The target is a thioredoxin-like protein from Endogonales: MSFRDIVRLPILSIFHSPACSKSRATLAILERAIPTAGDPTVPRFRLDVVEYTKQPPTSTQLRLAAQYLGLQGEAVQAMLRPDAPKVRDVDEMIQVVGQDPARLERPIVVDWEGAKAVIGRPPERVEELIRERIEGKDE

The starting binder is a nanobody, numbered sequentially along its chain: DVQLQESGGGLVQAGGSLRLSCAASGSLSNAALMGWWRQAPGKEREFVARISRRGRTLLADSVKGRFTISIDSAENTLALQMNRLKPEDTAVYYCFAMLRNDYWGQGTQVTVSS

In silico complex, binder last:
């Protein structure tokens, strides 16, 4: 029943580093937002926590994240750590992350249903994305 | 693992219609997105359409108003209805699903004659 299962809760992904305090703070904000007010057993969304150094993002995920962040050309550098190689476009950024996933900036949070993303620096930026998810403004 | 299999491609005259289908083996319950991409000879693979977990669709500008993406619940397939086809739509069409990995079908050829 594979395709019949797709009508489900929206999935948000966090590309997370447990070693990074901003990534941990962003994750905590997301986790606190999951329970529905008035019924904590009903989640508002699914949270996919990806330790990106162990499970690197796919090329499709990186391309879509860049698009949702509104980044193109050299501006995709914002998705990389400050000491990463210089890149000229999304294809080069994907190559840099593919060679060394530790060069990805963290955390990156993506709402796949809403086609929105943020870099959680500072962590509180994720609160706007969460508010939009809860209010359904991605309609 | 998920395996995807397209069907419904073929040769059609300009102005005609085709309906592509994609069947999956395995669970798509964790898929964030499903959709269709295409690749014309000598070109890079390009986005055509996607459908989200809540059934929201997004189509490339080049196919808006002509193509419709949907889930066929009776057949449990992802479908792409292609109307008013143009020679520029000639391509191999790929079903894809984005889980933690990217999954692509083998592709199905659509050829639109002028």
């Amino acid at each position: 029943m594979s395709f019949r299962d797709i009508v489900r809760l929206p999935i948000l992904s966090i590309f997370h580093s447990p070693a990074c305090s901003k990534s941990r703070a962003t994750l905590a904000i997301l986790e606190r937002a999951i329970p529905t007010a008035g019924d904590p057993t009903v989640p508002r969304f699914r949270l996919d926590v990806v330790e990106y150094t162990k499970q690197p993002p796919t090329s499709t995920q990186l391309r879509l994240a860049a698009q949702y962040l509104g980044l193109q050309g050299e501006a995709v550098q914002a998705m990389l750590r400050p000491d990463a190689p210089k890149v000229r476009d999304v294809d080069e950024m994907i190559q840099v992350v593919g060679q060394d996933p530790a060069r990805l900036e963290r955390p990156i949070v993506v709402d796949w249903e809403g086609a929105k993303a943020v870099i959680g620096r500072p962590p509180e930026r994720v609160e706007e994305l969460i508010r939009e998810r809860i209010e359904g403004k991605d309609e | 693992d998920v395996q995807l299999q397209e069907s419904g491609g073929g040769l059609v005259q300009a102005g005609g219609s085709l309906r592509l289908s994609c069947a999956a083996s395995g669970s798509l319950s964790n898929a964030a997105l499903m959709g269709w991409w295409r690749q014309a000879p000598g070109k890079e693979r390009e986005f055509v359409a996607r459908i989200s977990r809540r059934g929201r669709t997004l189509l490339a500008d080049s196919v808006k108003g002509r193509f419709t993406i949907s889930i066929d619940s009776a057949e449990n397939t992802l479908a792409l209805q292609m109307n008013r086809l143009k020679p520029e739509d000639t391509a191999v069409y790929y079903c894809f699903a984005m889980l933690r990995n990217d999954y692509w079908g083998q592709g199905t050829q659509v050829t639109v004659s002028s």

All structures and binding effects here are computed rather than measured, so they may be mistaken.

## Step 1: R100I

The binder's R100, in CDR3, forms a salt bridge with the target's D48 and hydrogen-bonds to its Q55. The predicted effect of R100I is strongly unfavorable for binding. No reliable pose emerges, probably because isoleucine offers neither the charge nor the hydrogen bonds this polar patch takes. The starting design remains the parent, the best so far.

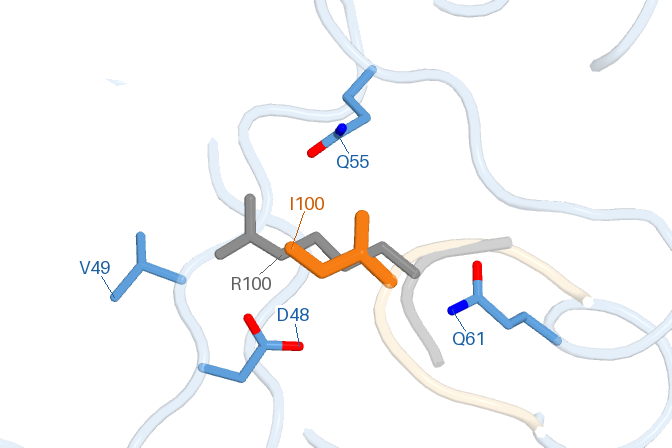
R100I near the target's D48, V49, Q55 and Q61, with the old side chain gray, the new one orange and target residues blue. Each close-up shows one of several predicted models, with close polar atoms joined by dashes; some don't hold up in repeat predictions, and the text doesn't count them.

## Step 2: A31V

In CDR1, A31 only grazes the target's I11. A31V yields a binder predicted to grip much more firmly than the parent, and it carries forward.

The valine itself makes no lasting target contact. Elsewhere, the binder's R50 gains a hydrogen bond to the backbone of target W112, its M98 and L99 settle against target T60 and I11, and its S73 loses a backbone bond to target R4. The benefit may be indirect, through better-seated loops.

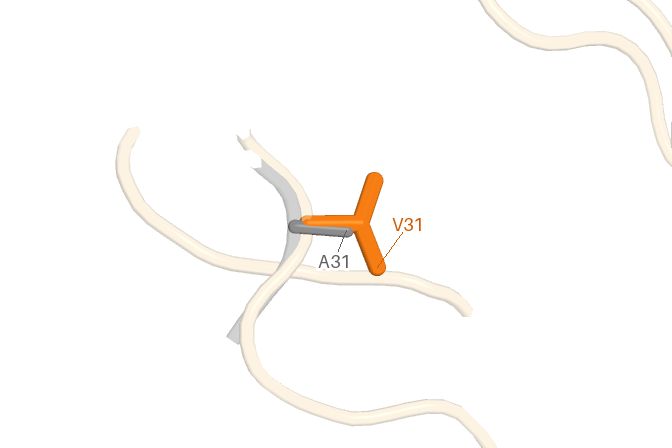
A31V, with no target residue close enough to draw.

## Step 3: M34G, R54K, L99I and R100G

Let's talk about four changes together. M34 (CDR1) rests on target F3, and R54 (CDR2) contacts target P10 and E113 and pairs with D138. In CDR3, L99 lies against target I11 and W112, while R100 holds target D48, V49 and Q55.

The set badly hurts predicted binding, so the parent stays. The model finds no convincing pose. Losing R100 again is a plausible cause, but no single change can be blamed.

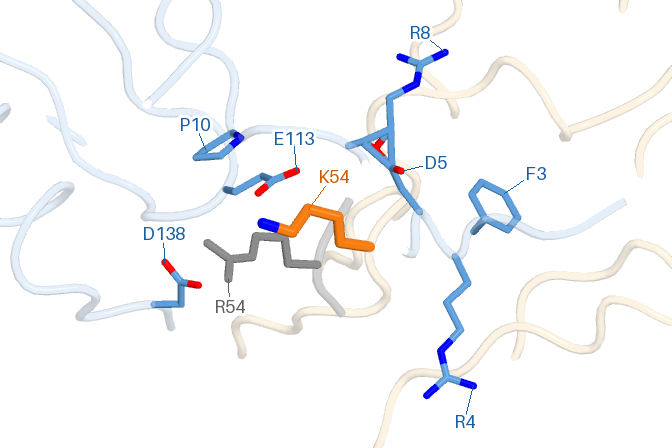
R54K, with target residues including P10, E113 and D138.

## Step 4: S52H

S52, in CDR2, sits against the target's E113 and hydrogen-bonds to it. Following S52H, predicted affinity falls far below the parent's, and the change is dropped. There is no dependable pose to inspect, but a ring may simply be too large where a small hydroxyl meets the glutamate.

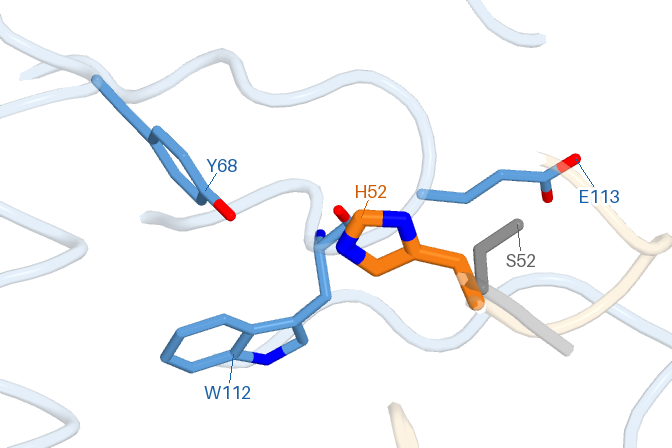
S52H beside the target's Y68, W112 and E113.

## Step 5: L28E

CDR1's L28 leans on the target's hydrophobic F3 and I6. The computed outcome of L28E is a loss for target engagement, and the parent stands.

The glutamate gives up that packing for a salt bridge with target R8. The binder's N30 also loses its hydrogen bond to target R46, though its R56 gains contact with target D138. The new charge pair apparently cannot repay what is lost.

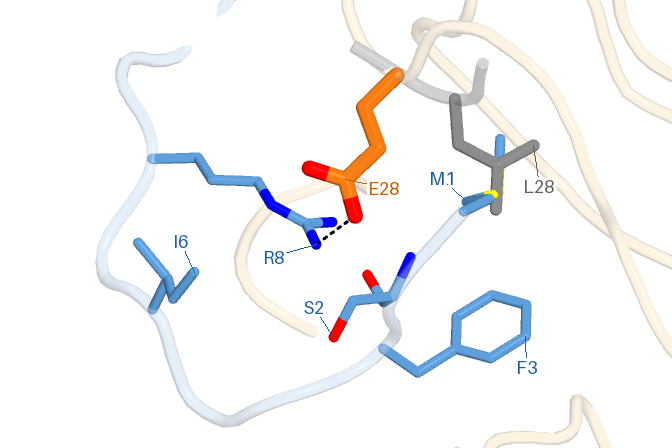
L28E, with target residues including F3, I6 and R8.

## Step 6: L28W, S52Y, R54G and R100P

These changes replace L28 on the target's F3 and I6, S52 on its E113, R54 on its P10, E113 and D138, and R100 on its D48, V49 and Q55. Their predicted effect is heavily unfavorable, and none is kept.

No credible pose is found. A ring at binder position 52 and removal of R100 have each been damaging alone, so this result says little about L28W or R54G.

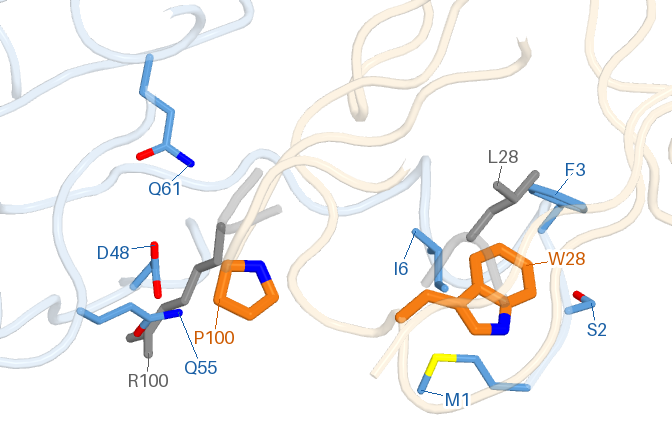
R100P and L28W, with target residues including F3, I6, D48 and Q55.

## Step 7: G55P

G55, in CDR2, just brushes the target's E113. G55P yields a binder expected to hold on far less firmly, so the parent is retained. With no trustworthy pose, contacts cannot explain this. Proline restricts the backbone and may distort the loop that presents the binder's S52, R53 and R54.

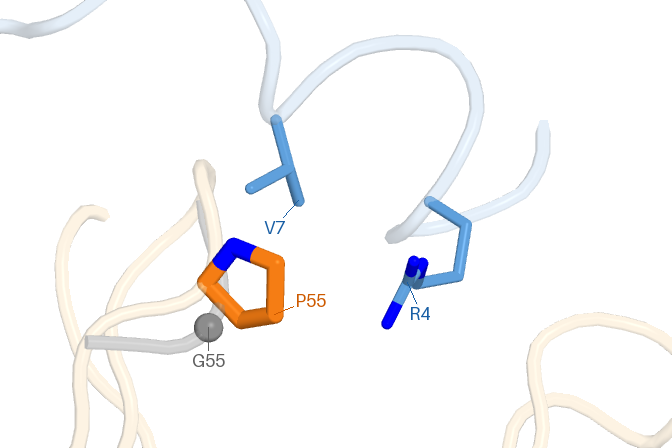
G55P near the target's R4 and V7.

## Step 8: L58R

Next is L58R, at a CDR2 residue in faint contact with the target's Q67, Y68 and A115. It hurts predicted binding and is set aside.

The arginine only skims target G114 and A115, and the binder's R50 loses its bond to the backbone of target W112. In this parent, the new side chain may disturb a neighbor while adding little itself.

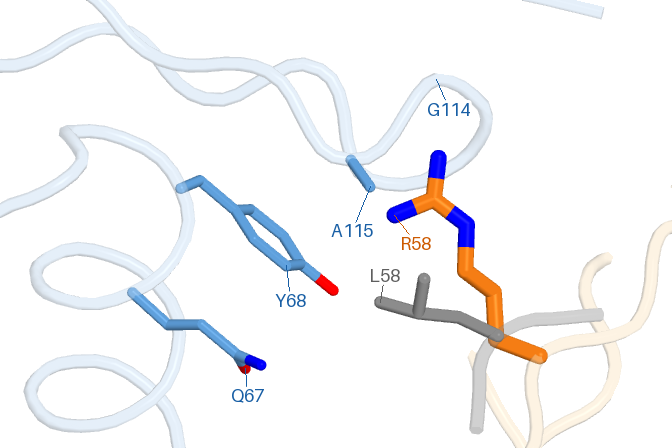
L58R with the target's Q67, Y68, G114 and A115.

## Step 9: L99T

L99, in CDR3, nestles against the target's I11 and W112 and hydrogen-bonds through its backbone to target Q61. With L99T, predicted affinity increases, giving a new parent.

Threonine keeps the backbone bond but sheds the packing. The binder's A32, W37 and R100 now reach target I11, T60 and V50 respectively, while its M98 leaves target T60 and L64. A smaller side chain may let the surrounding residues fit more closely.

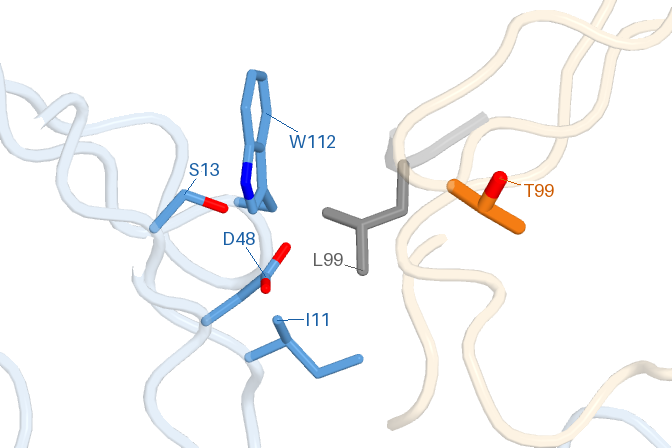
L99T with the target's I11, S13, D48 and W112.

## Step 10: L28Q

In this parent, L28 rests on the target's I6. The modelled outcome of L28Q is weaker engagement, so leucine stays. Glutamine makes only glancing contact with target F3. Since it carries no charge, the setback it shares with glutamate suggests that this spot prefers a nonpolar side chain.

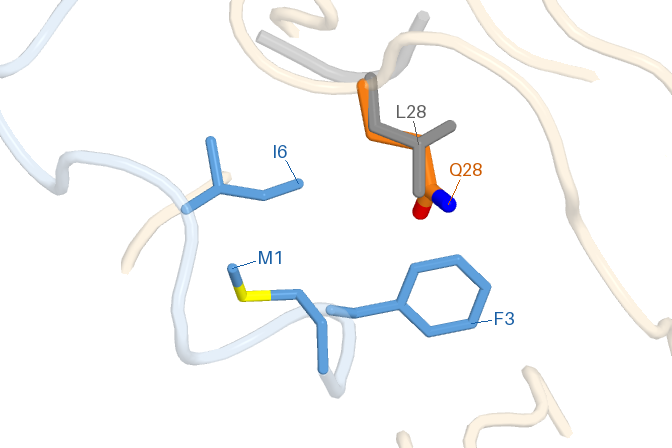
L28Q near the target's M1, F3 and I6.

## Step 11: T99S

T99 holds the target's Q61 through a backbone hydrogen bond. The predicted effect of T99S is about neutral, and the parent keeps threonine. Serine preserves the bond, although the binder's R100 slips off target V50. Threonine's extra methyl group seems to matter little.

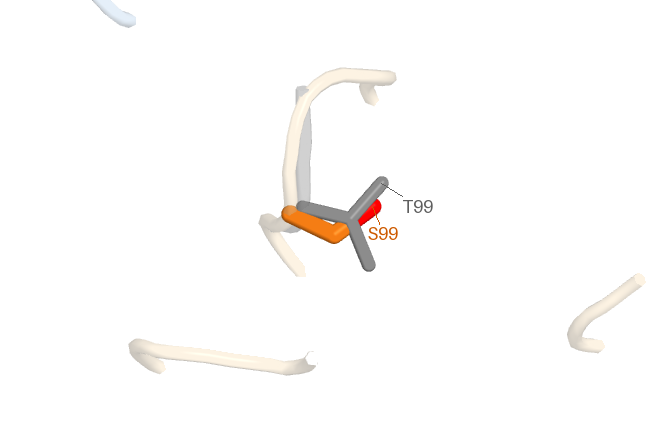
T99S, with no target residue near enough to show.

## Step 12: R53W

CDR2's R53 lies against the target's F3 and I11 and hydrogen-bonds to the backbone of its I6 and L9. It also bonds to target E113 through its own backbone, and sits near the like-charged target R46. R53W yields a binder with a much weaker predicted grip and is discarded.

Tryptophan covers target F3 and I6 and makes a backbone bond to target R8, but the original hydrogen bonds vanish. The binder's A32, R50 and R54 lose contacts too, though R54 gains a salt bridge with target D138. Arginine's ability to donate hydrogen bonds to the target backbone probably outweighs the nearby repulsion.

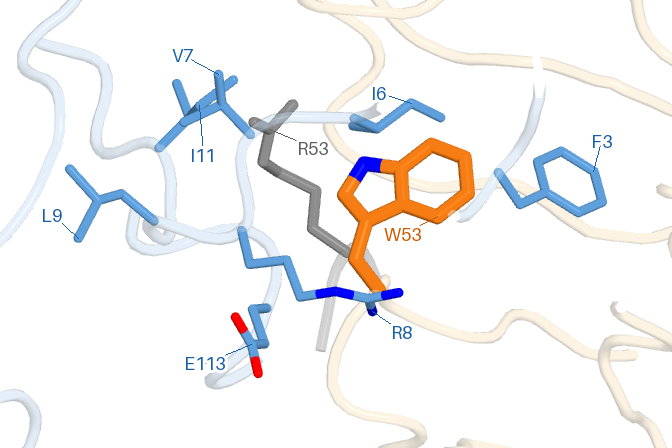
R53W, with target residues including F3, I6, L9, I11 and E113.

## Step 13: L28M

Consider L28M, which again replaces the leucine touching target I6. It leaves predicted binding about the same, and the parent is unchanged. Methionine spreads across target M1, F3 and I6, while the binder's A32 loses touch with target I11. A flexible nonpolar chain appears to be an adequate substitute here.

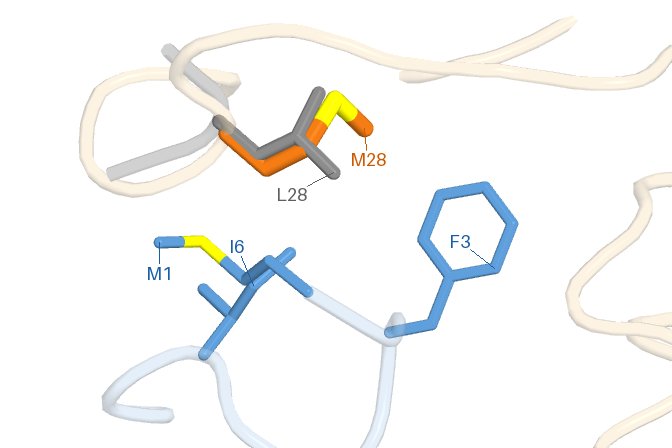
L28M beside the target's M1, F3 and I6.

## Step 14: S29E, I51V, G55R and L58R

S29, in CDR1, makes a backbone hydrogen bond to the target's R46. In CDR2, I51, G55 and L58 lightly touch target F3, E113 and A115 respectively. After these four changes, predicted affinity rises, and all enter the parent.

E29 keeps the backbone bond, V51 has no persistent target contact, and R55 sits near the like-charged target R8. R58 now packs against target A115, and the binder's R54 gains a salt bridge with target D138. No one change can take the credit. L58R was unfavorable alone in an earlier parent, so it either depends on context or is carried by the others.

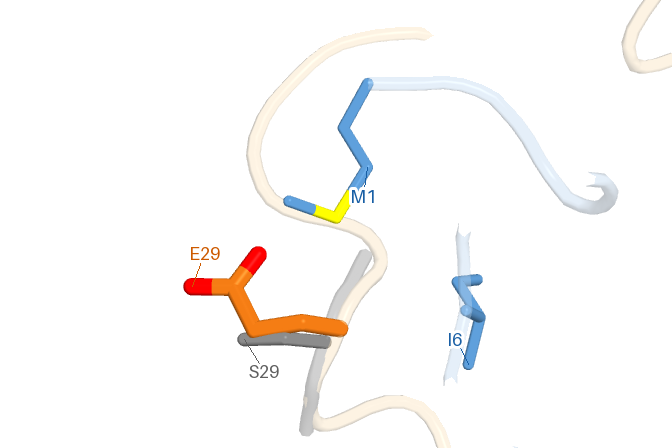
S29E near the target's M1 and I6.

## Step 15: F96Y

F96, in CDR3, presses against the target's T60. The predicted outcome of F96Y is improved engagement, and it becomes the parent.

Tyrosine keeps that contact, while the binder's W37 loses target R63 and its R50 loses the bond to target W112's backbone. The added hydroxyl has no evident partner, so the contacts leave the gain unexplained.

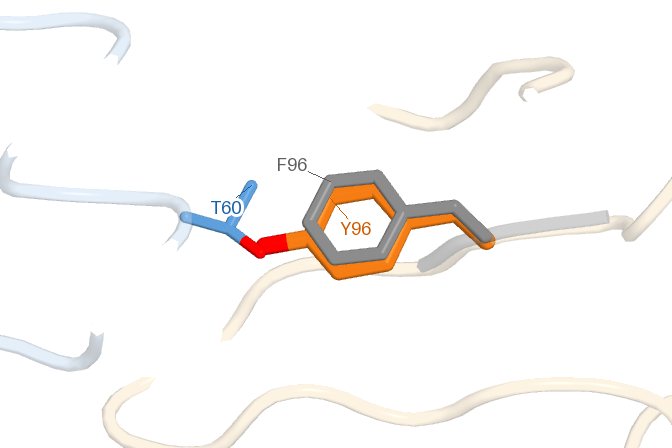
F96Y beside the target's T60.

## Step 16: D102A

CDR3's D102 hydrogen-bonds to the target's T58 and T60 and sits against T58. The computed effect of D102A is sharply unfavorable, and the aspartate stays. No well-defined pose remains, likely because alanine's side chain cannot accept hydrogen bonds from these threonines.

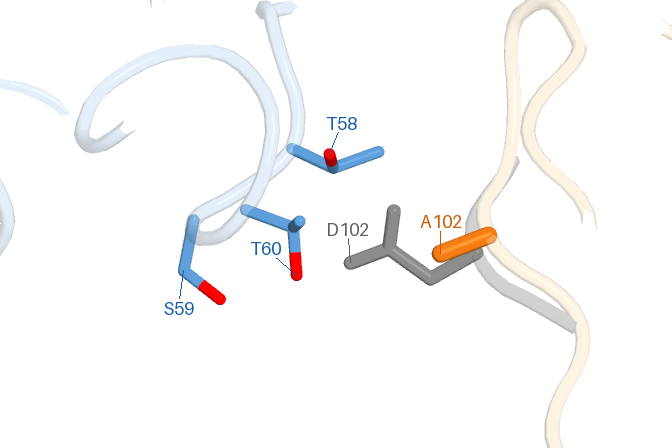
D102A laid onto the earlier design's pose, with the target's T58, S59 and T60.

## What the target wants

The best design comes from step 15 and carries S29E, A31V, I51V, G55R, L58R, F96Y and L99T. It has a confidently modelled interface and is predicted to bind far better than the start.

Its sequence is: DVQLQESGGGLVQAGGSLRLSCAASGSLENVALMGWWRQAPGKEREFVARVSRRRRTRLADSVKGRFTISIDSAENTLALQMNRLKPEDTAVYYCYAMTRNDYWGQGTQVTVSS

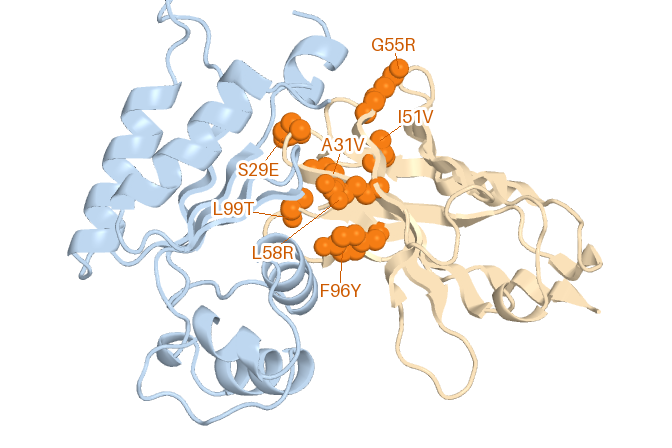
The final complex, with the target pale blue, the binder pale orange and side chains that differ from the start as orange spheres.

The predictions favor keeping the binder's polar anchors. In CDR3, these are arginine at 100 for target D48 and Q55, and aspartate at 102 for target T58 and T60. In CDR2, they are a small hydroxyl at 52 for target E113 and arginine at 53 for the target backbone around L9. The binder's R54 also pairs with target D138, though it is never changed alone.

Around those anchors, the binder's A32, L33 and M98 supply nonpolar contact with target W112. The predictions prefer valine at binder position 31, threonine or serine at 99, tyrosine at 96, and leucine or methionine at 28. They argue against a ring at 52 or 53, proline at 55, glutamate or glutamine at 28, and nonpolar replacements at 100 or 102.